Shaping a minibinder against a Brevundimonas HEPN domain

The starting design is a 77-residue minibinder with three helices and a short C-terminal strand. It sits against the MAE-28990/MAE-18760-like HEPN domain-containing protein of an unclassified Brevundimonas. The structures and binding effects described here are plausible, but all are computed and none measured.

Target sequence: MTSASPDLKDVMAAIGEVMLRWGFLESVMLDRLGNAGVELHATAPPIQQWRRACTGVGQPFALWLGEIEQAAAIRNLLAHGLCEVRSLPTPEVRCRQAGGESVTLSLQQLQDAAQTIDLLRCRLVGEPAWA

Starting binder: MSEIEELLKKLRELLESPDPDPEEVVKLFSRLYRKLKEIDDDDDDGYRKRDRILAKMFELIAANADNLSNYTISFSS

Predicted structure:
Amino acid sequence: MTSASPDLKDVMAAIGEVMLRWGFLESVMLDRLGNAGVELHATAPPIQQWRRACTGVGQPFALWLGEIEQAAAIRNLLAHGLCEVRSLPTPEVRCRQAGGESVTLSLQQLQDAAQTIDLLRCRLVGEPAWA
Amino acid sequence: MSEIEELLKKLRELLESPDPDPEEVVKLFSRLYRKLKEIDDDDDDGYRKRDRILAKMFELIAANADNLSNYTISFSS
Repeated sequence: MTSASPDLKDVMAAIGEVMLRWGFLESVMLDRLGNAGVELHATAPPIQQWRRACTGVGQPFALWLGEIEQAAAIRNLLAHGLCEVRSLPTPEVRCRQAGGESVTLSLQQLQDAAQTIDLLRCRLVGEPAWA
Repeated sequence: MSEIEELLKKLRELLESPDPDPEEVVKLFSRLYRKLKEIDDDDDDGYRKRDRILAKMFELIAANADNLSNYTISFSS
């Protein structure tokens, strides 16, 4: 084997992909809010504005909120709570939630999260209900 | 945010050097992460730039991780 530890490389890449793809999803969320006539606020996170649109406007924003919130939870762990990245005994990260509870995410869970975020972005772009 | 940009520049320069010291890489990476995680999501200029810098720093270390081998990287210290 020419590489001794591709697992650390893969974990680091997966974290980077989650953060990058979350940014792409946020851009689409802002586009959808703007296209629906919602006044955008430059200082508020797009997910906060989406939550307000669910309360004030309702559909179709409420339809997507659950999936967006699930993706946000993983991004929040990585952005604020990352405690440890390791390749052994298995490739994973350990994170701390806002309440102090520890959560472990495997490499596969990170890769799945990145894929889920990207698929959600694509589905939001293609959703005809905004018309 | 200027200190964060300086740390990212130092990390990039270290990783692009011919024989980066793994201990210095881990030290800079951990310091950078500790500063980035403290930026509030509702900070006027900070959170979207923080997320982009996070993506970049993990991309950089992944591209250059061959010399880190089987390291564990801790952010609690």

The binder's third helix lies along a target helix, with L54, A55, F58 and A62 covering a largely nonpolar stripe formed by target M12, I15, M19 and L20. From the second helix, binder Y33 and K37 hydrogen-bond to the turn around target H80, while binder D41 and D51 form salt bridges with target R75. The binder's strand pairs with target C83 and V85. Each mutant is compared with its parent, the best design up to that point.

The mutant R48K, F58Y scores far below the parent. In the parent, binder R48 bonds to target E26 and S27, and F58 rests on target M12, I15 and L82. The mutant cannot be placed with confidence, so its contacts are unknown. A hydroxyl may be unwelcome in the greasy site around position 58, though the shorter lysine could also matter.

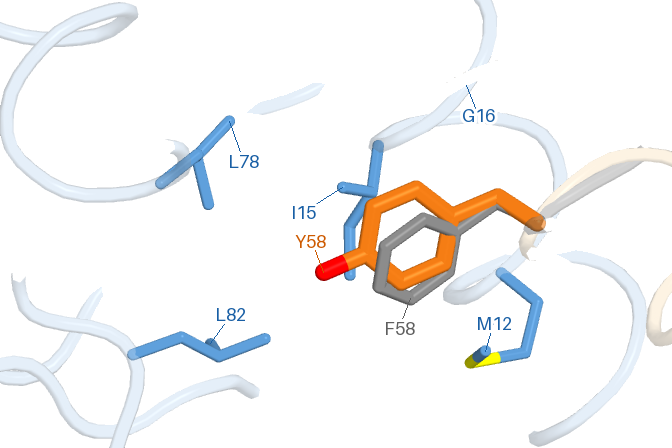
F58Y beside target M12, I15 and L82, with the old side chain gray, the new one orange and target residues blue. Dashes in these pictures mark polar contacts in a single prediction; the text follows the consensus of the predictions, so the two can differ.

Together, I39V, L54G and I73M are predicted to weaken binding greatly. Binder L54 covers target M19 and A79, whereas glycine only grazes M19 and is also a poor helix former. Binder M73 reaches target L8 as well as M12, but the backbone pairing with target V85 is gone. Position 39 is peripheral either way, so the lost packing and strand pairing are the likelier causes.

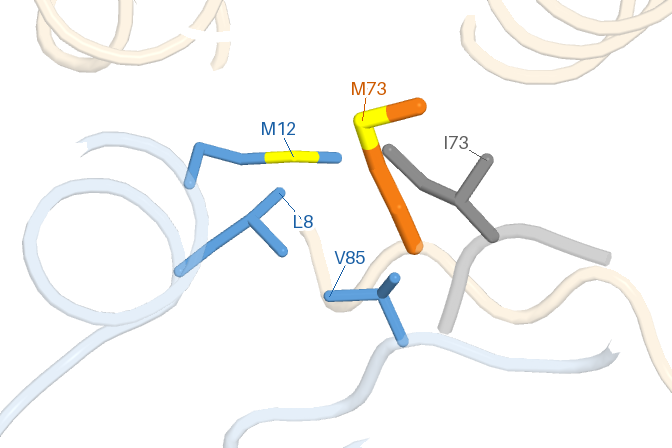
I73M with target L8, M12 and V85.

With F29Y and T72I, the design is expected to be a much weaker binder. Binder F29 leans on target M12, and the tyrosine makes no lasting contact. I72 lies against target E84 and R86 much as threonine does, although it offers those charged residues no polar group. The salt bridge from binder D66 to target K9 also disappears.

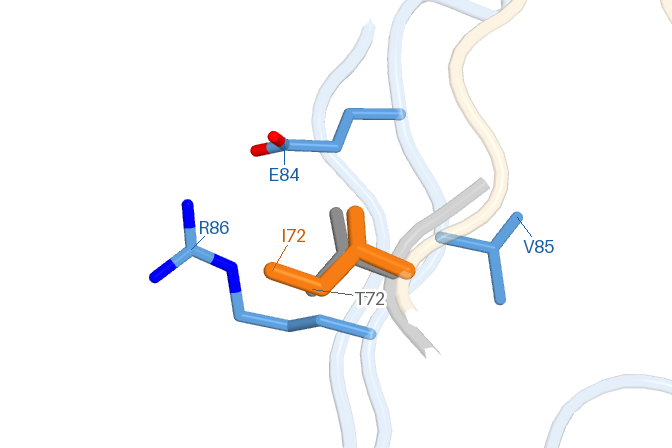
T72I with target E84, V85 and R86.

K37R with A55V is predicted to strengthen binding, and this mutant becomes the parent. Binder R37 keeps the lysine's contacts with target H80 and adds a hydrogen bond to the backbone of target L82. V55 presents a little more nonpolar surface to target M19 and L20. Binder R50 and D44 gain hydrogen bonds to target H80 and T43, respectively, while R48 loses its bridge to target E26. Either change could be responsible for the gain.

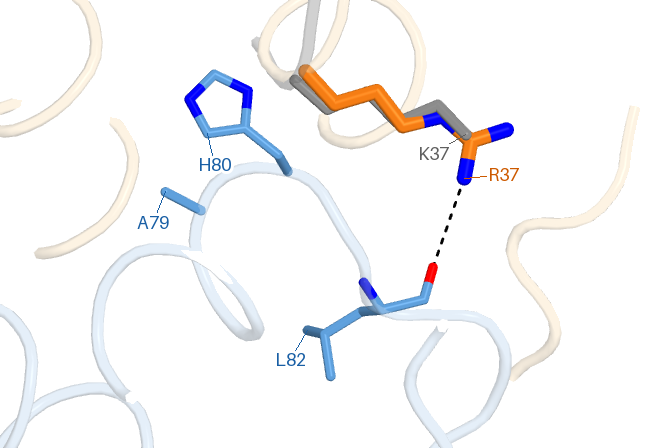
K37R with target A79, H80 and L82.

Combining Y33F, D51Y and V55H drops the score far below the parent's. No reliable pose emerges. Phenylalanine lacks the hydroxyl with which binder Y33 bonds to the target backbone, tyrosine cannot replace the salt bridge from binder D51 to target R75, and histidine brings a polar ring to the site facing target M19 and L20. Any of these could be costly.

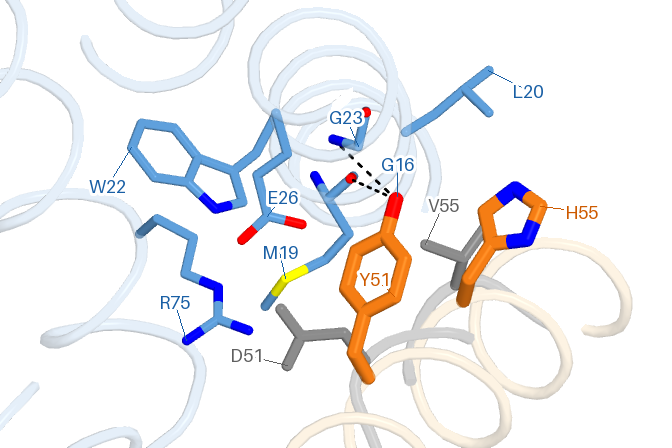
D51Y and V55H with target M19, L20, E26 and R75.

The charge reversals R37E and R50D are predicted to weaken binding sharply. Both of these binder arginines hydrogen-bond to target H80 in the parent; E37 only brushes it, and D50 has no steady partner. Binder D41 also lets go of target R75 and H80. Although R50D removes a positive charge near target R75, any relief seems outweighed by the loss of this polar network.

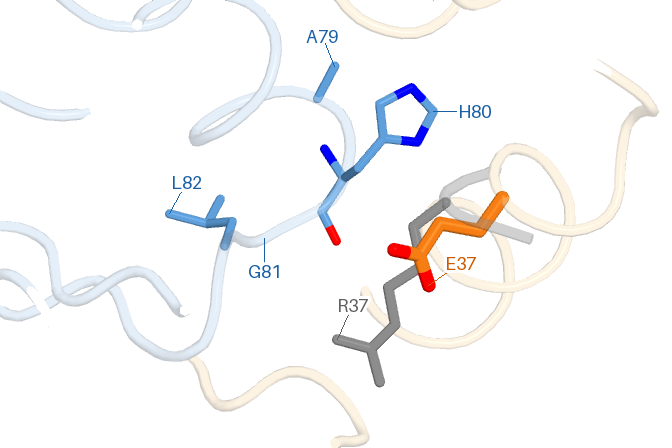
R37E with target H80, G81 and L82.

V55W plus F75V gives what is expected to be a far weaker binder. The tryptophan touches target G16 and L20 but leaves M19, suggesting that it is too large for the valine's seat. Binder V75 keeps the backbone bond to target C83 and the packing on L82, but no longer reaches E84 or V85. Binder R37 also loses its hydrogen bonds to target H80 and L82.

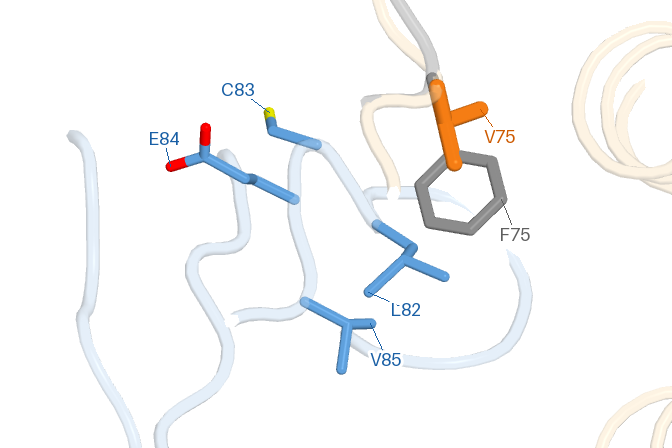
F75V with target L82, C83, E84 and V85.

The mutant E59D, Y71W, T72N scores well below the parent, by a large margin. Position 59 stays marginal. Binder W71 and N72 both gain hydrogen bonds to target S87, but N72 gives up the threonine's packing on target E84. Elsewhere, binder R37, R50 and D66 lose bonds to target L82, H80 and K9, respectively. With gains and losses so mixed, the contacts offer no clear explanation.

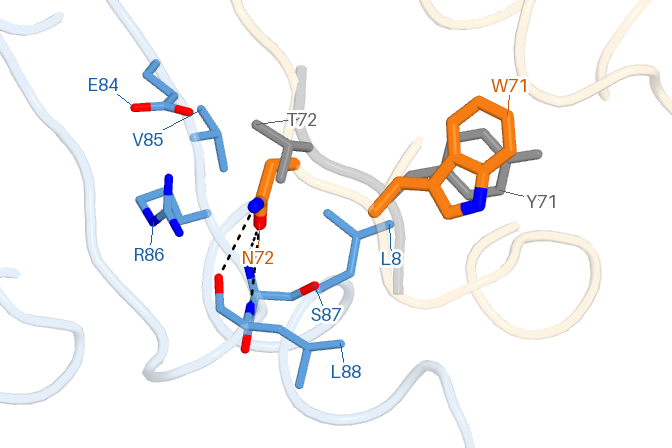
T72N and Y71W with target E84, R86 and S87.

A large weakening of binding is predicted for D41T, D42E and V55I. Binder T41 loses the aspartate's salt bridge to target R75 and its hold on H80, and E42 loses a hydrogen bond to target Q48. I55 covers target M19 and L20 as valine does. Since binder R37 loses its hydrogen bonds too, I suspect the disturbance around target H80 more than the larger side chain at 55.

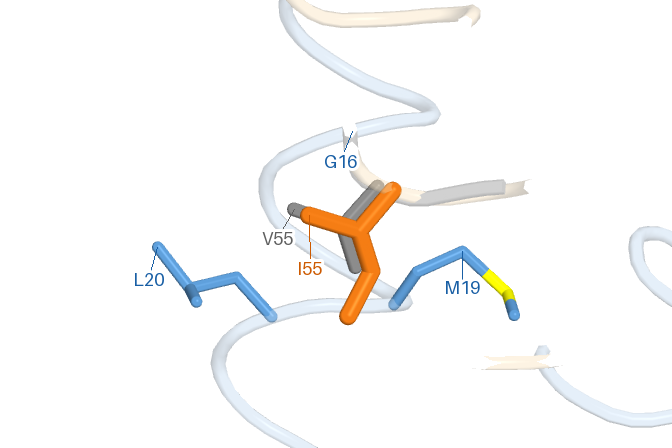
V55I with target G16, M19 and L20.

The mutant D44Y, E59F, F75I is expected to be a stronger binder and takes over as parent. Binder D44 contacts only target T43, whereas Y44 spreads across L30, T43 and P46 and pairs its backbone with T43. Binder E59 hardly reaches target L20, but F59 lies over A13, G16, E17 and L20, where small residues leave room for a ring. I75 keeps the strand pairing and the same reduced contacts as the earlier valine. The added aromatic packing probably drives the gain, though no change is tested alone.

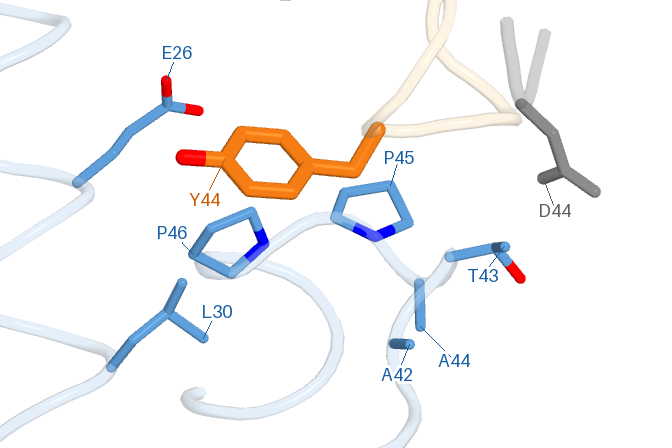
D44Y with target L30, T43 and P46, the old binder laid onto the new pose.

Y33V with L68N scores below the parent. Binder Y33 now hydrogen-bonds to the target backbone from L78 through L82 and packs against A79 and L82. Valine is short and has no hydroxyl, leaving only a glancing contact with L82. Binder L68 merely skims target S5, so losing that touch probably matters less.

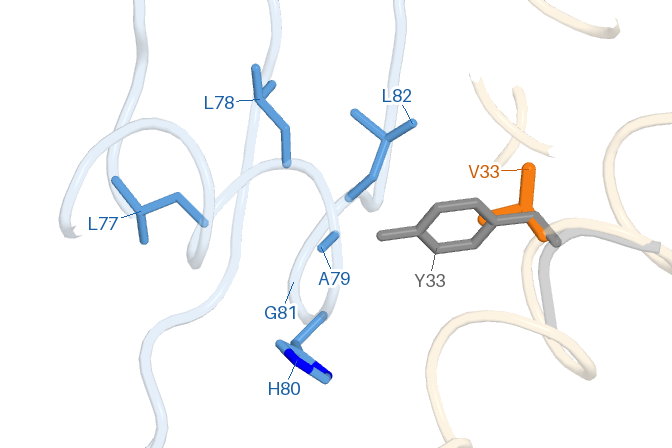
Y33V with the target stretch from L77 to L82.

Y33K and F58W together are predicted to weaken binding severely. The complex has no dependable pose. Lysine can donate hydrogen bonds but lacks the tyrosine's flat ring, and tryptophan may overfill the site that binder F58 occupies among target M12, I15, G16 and L82. Both replacements tried at 58 so far are larger than phenylalanine, although each has a companion change.

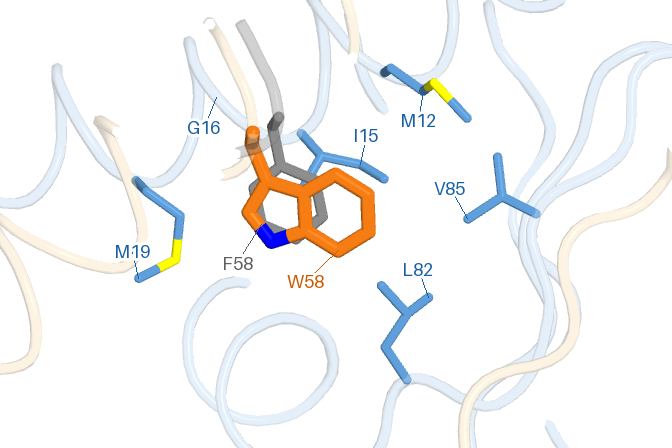
F58W with target M12, I15, G16 and L82.

The pair Y33F, D41K is expected to make a much weaker binder. Binder F33 still packs on target L82, but the hydrogen bonds to the turn vanish with the hydroxyl. K41 puts a positive charge where the aspartate pairs with target R75, and holds on to neither R75 nor H80. Two neighboring polar anchors go at once, so their costs cannot be separated.

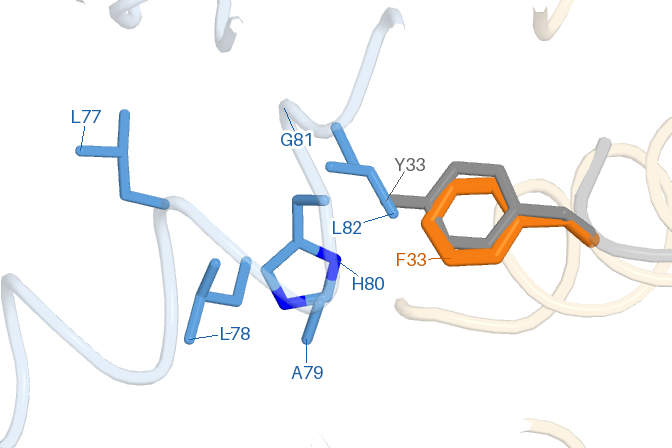
Y33F with the target stretch from L77 to L82.

D42N with A65G scores about level with the parent, which is retained. Binder position 42 only skims target T43 and P45 with either residue. G65 loses the alanine's backbone bond to target S5 and most of its contact with K9, while binder D66 regains its salt bridge to K9. This edge of the interface seems able to trade one contact for another.

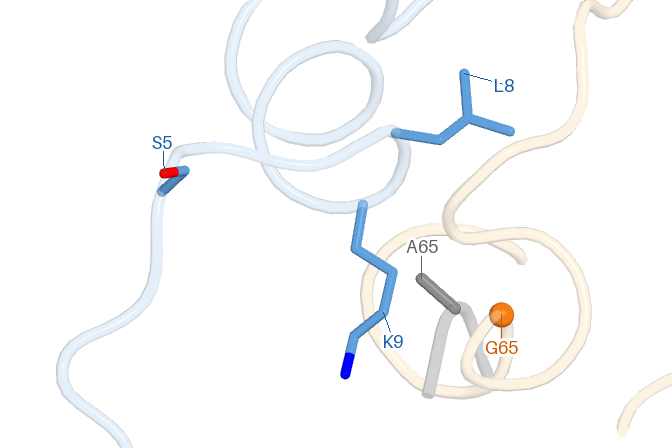
A65G with target S5, L8 and K9.

For D42E, L68I and S76D, predicted binding is essentially unchanged, and the parent stays. Binder I68 picks up packing on target L8, E42 remains marginal and D76 just grazes target C83, while binder R50 loses its bond to target H80. That D42E is tolerated here points toward D41T or V55I in the earlier mutant that shared it, although the parent differs.

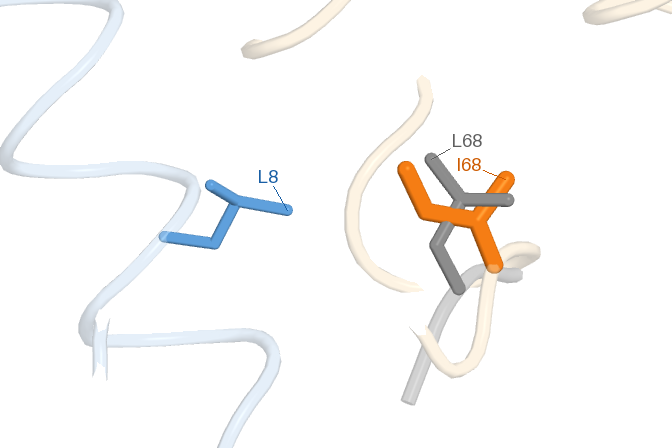
L68I with target L8.

With Y33W and Y71W, the design is expected to be a weaker binder. Binder W33 packs on target A79, H80 and L82 but makes none of the tyrosine's hydrogen bonds, and binder R37 comes away from H80. W71 exchanges backbone bonds with target S87 for packing on L8. Extra ring surface apparently does not repay the lost polar contacts.

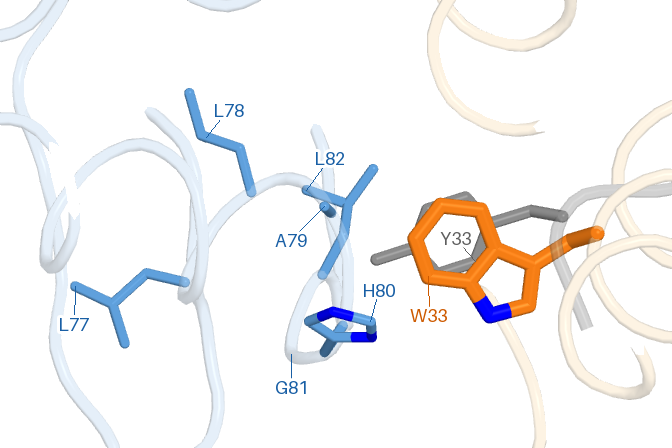
Y33W with the target stretch from L77 to L82.

The changes D42W, Y44W and D45S are predicted to weaken binding. Binder W44 extends the tyrosine's packing to target E26 and A42 but loses the backbone pairing with T43. W42 settles against target Q48, and S45 drops a marginal contact. Binder Y47 leaves target P45 and bonds to W22, so the bulky rings may be shifting a segment that already fits.

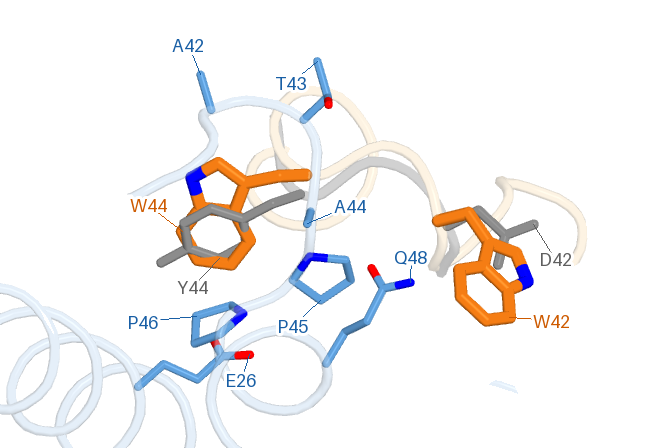
Y44W and D42W with target E26, T43, P46 and Q48.

I39V, I61A and S76D leave the score about where it is, and the changes are not kept. Binder A61 still touches target M12, while V39 and D76 sit at the fringe. Binder L68 gains packing on target L8, and I73 loses its packing on M12. The tolerance of I39V fits the idea that L54G or I73M causes the earlier drop.

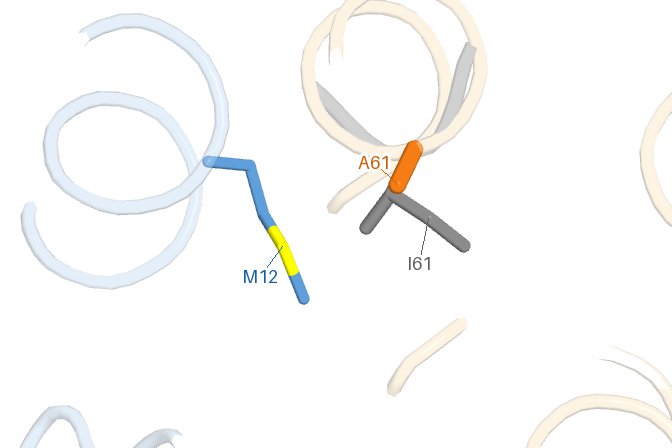
I61A with target M12.

The best design overall carries K37R, D44Y, A55V, E59F and F75I. It is expected to be a much stronger binder than the start, and its interface is modelled with confidence.

Final binder: MSEIEELLKKLRELLESPDPDPEEVVKLFSRLYRKLREIDDDDYDGYRKRDRILVKMFFLIAANADNLSNYTISISS

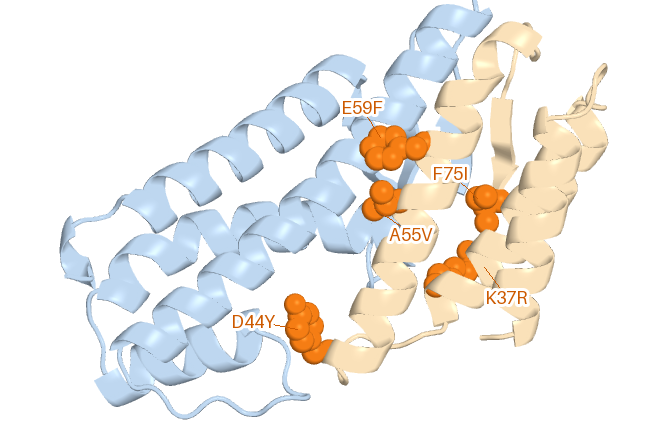
The whole final complex, with the target pale blue, the binder pale orange and side chains that differ from the start as orange spheres.

The predictions favor a binder that combines nonpolar cover of the target helix with precise polar contacts around target H80. Along the helix, that means leucine at binder 54, a compact valine at 55, and phenylalanines at 58 and 59, together covering the target from M12 to L20. At the turn, they favor tyrosine at binder 33, with both ring and hydroxyl, arginine at 37, and aspartate at 41, which shares target R75 with binder D51. On the flanks, they favor tyrosine at binder 44 against target L30, T43 and P46, and a strand whose isoleucines at 73 and 75 keep backbone pairing with target V85 and C83.

They disfavor replacing binder Y33, reversing charges around target H80 and R75, placing glycine at binder 54, and adding bulk beyond valine at 55 or phenylalanine at 58. Binder positions 39, 61, 65 and 76 look more forgiving. Because every mutant combines changes, each of these preferences is an inference from the pattern across mutants.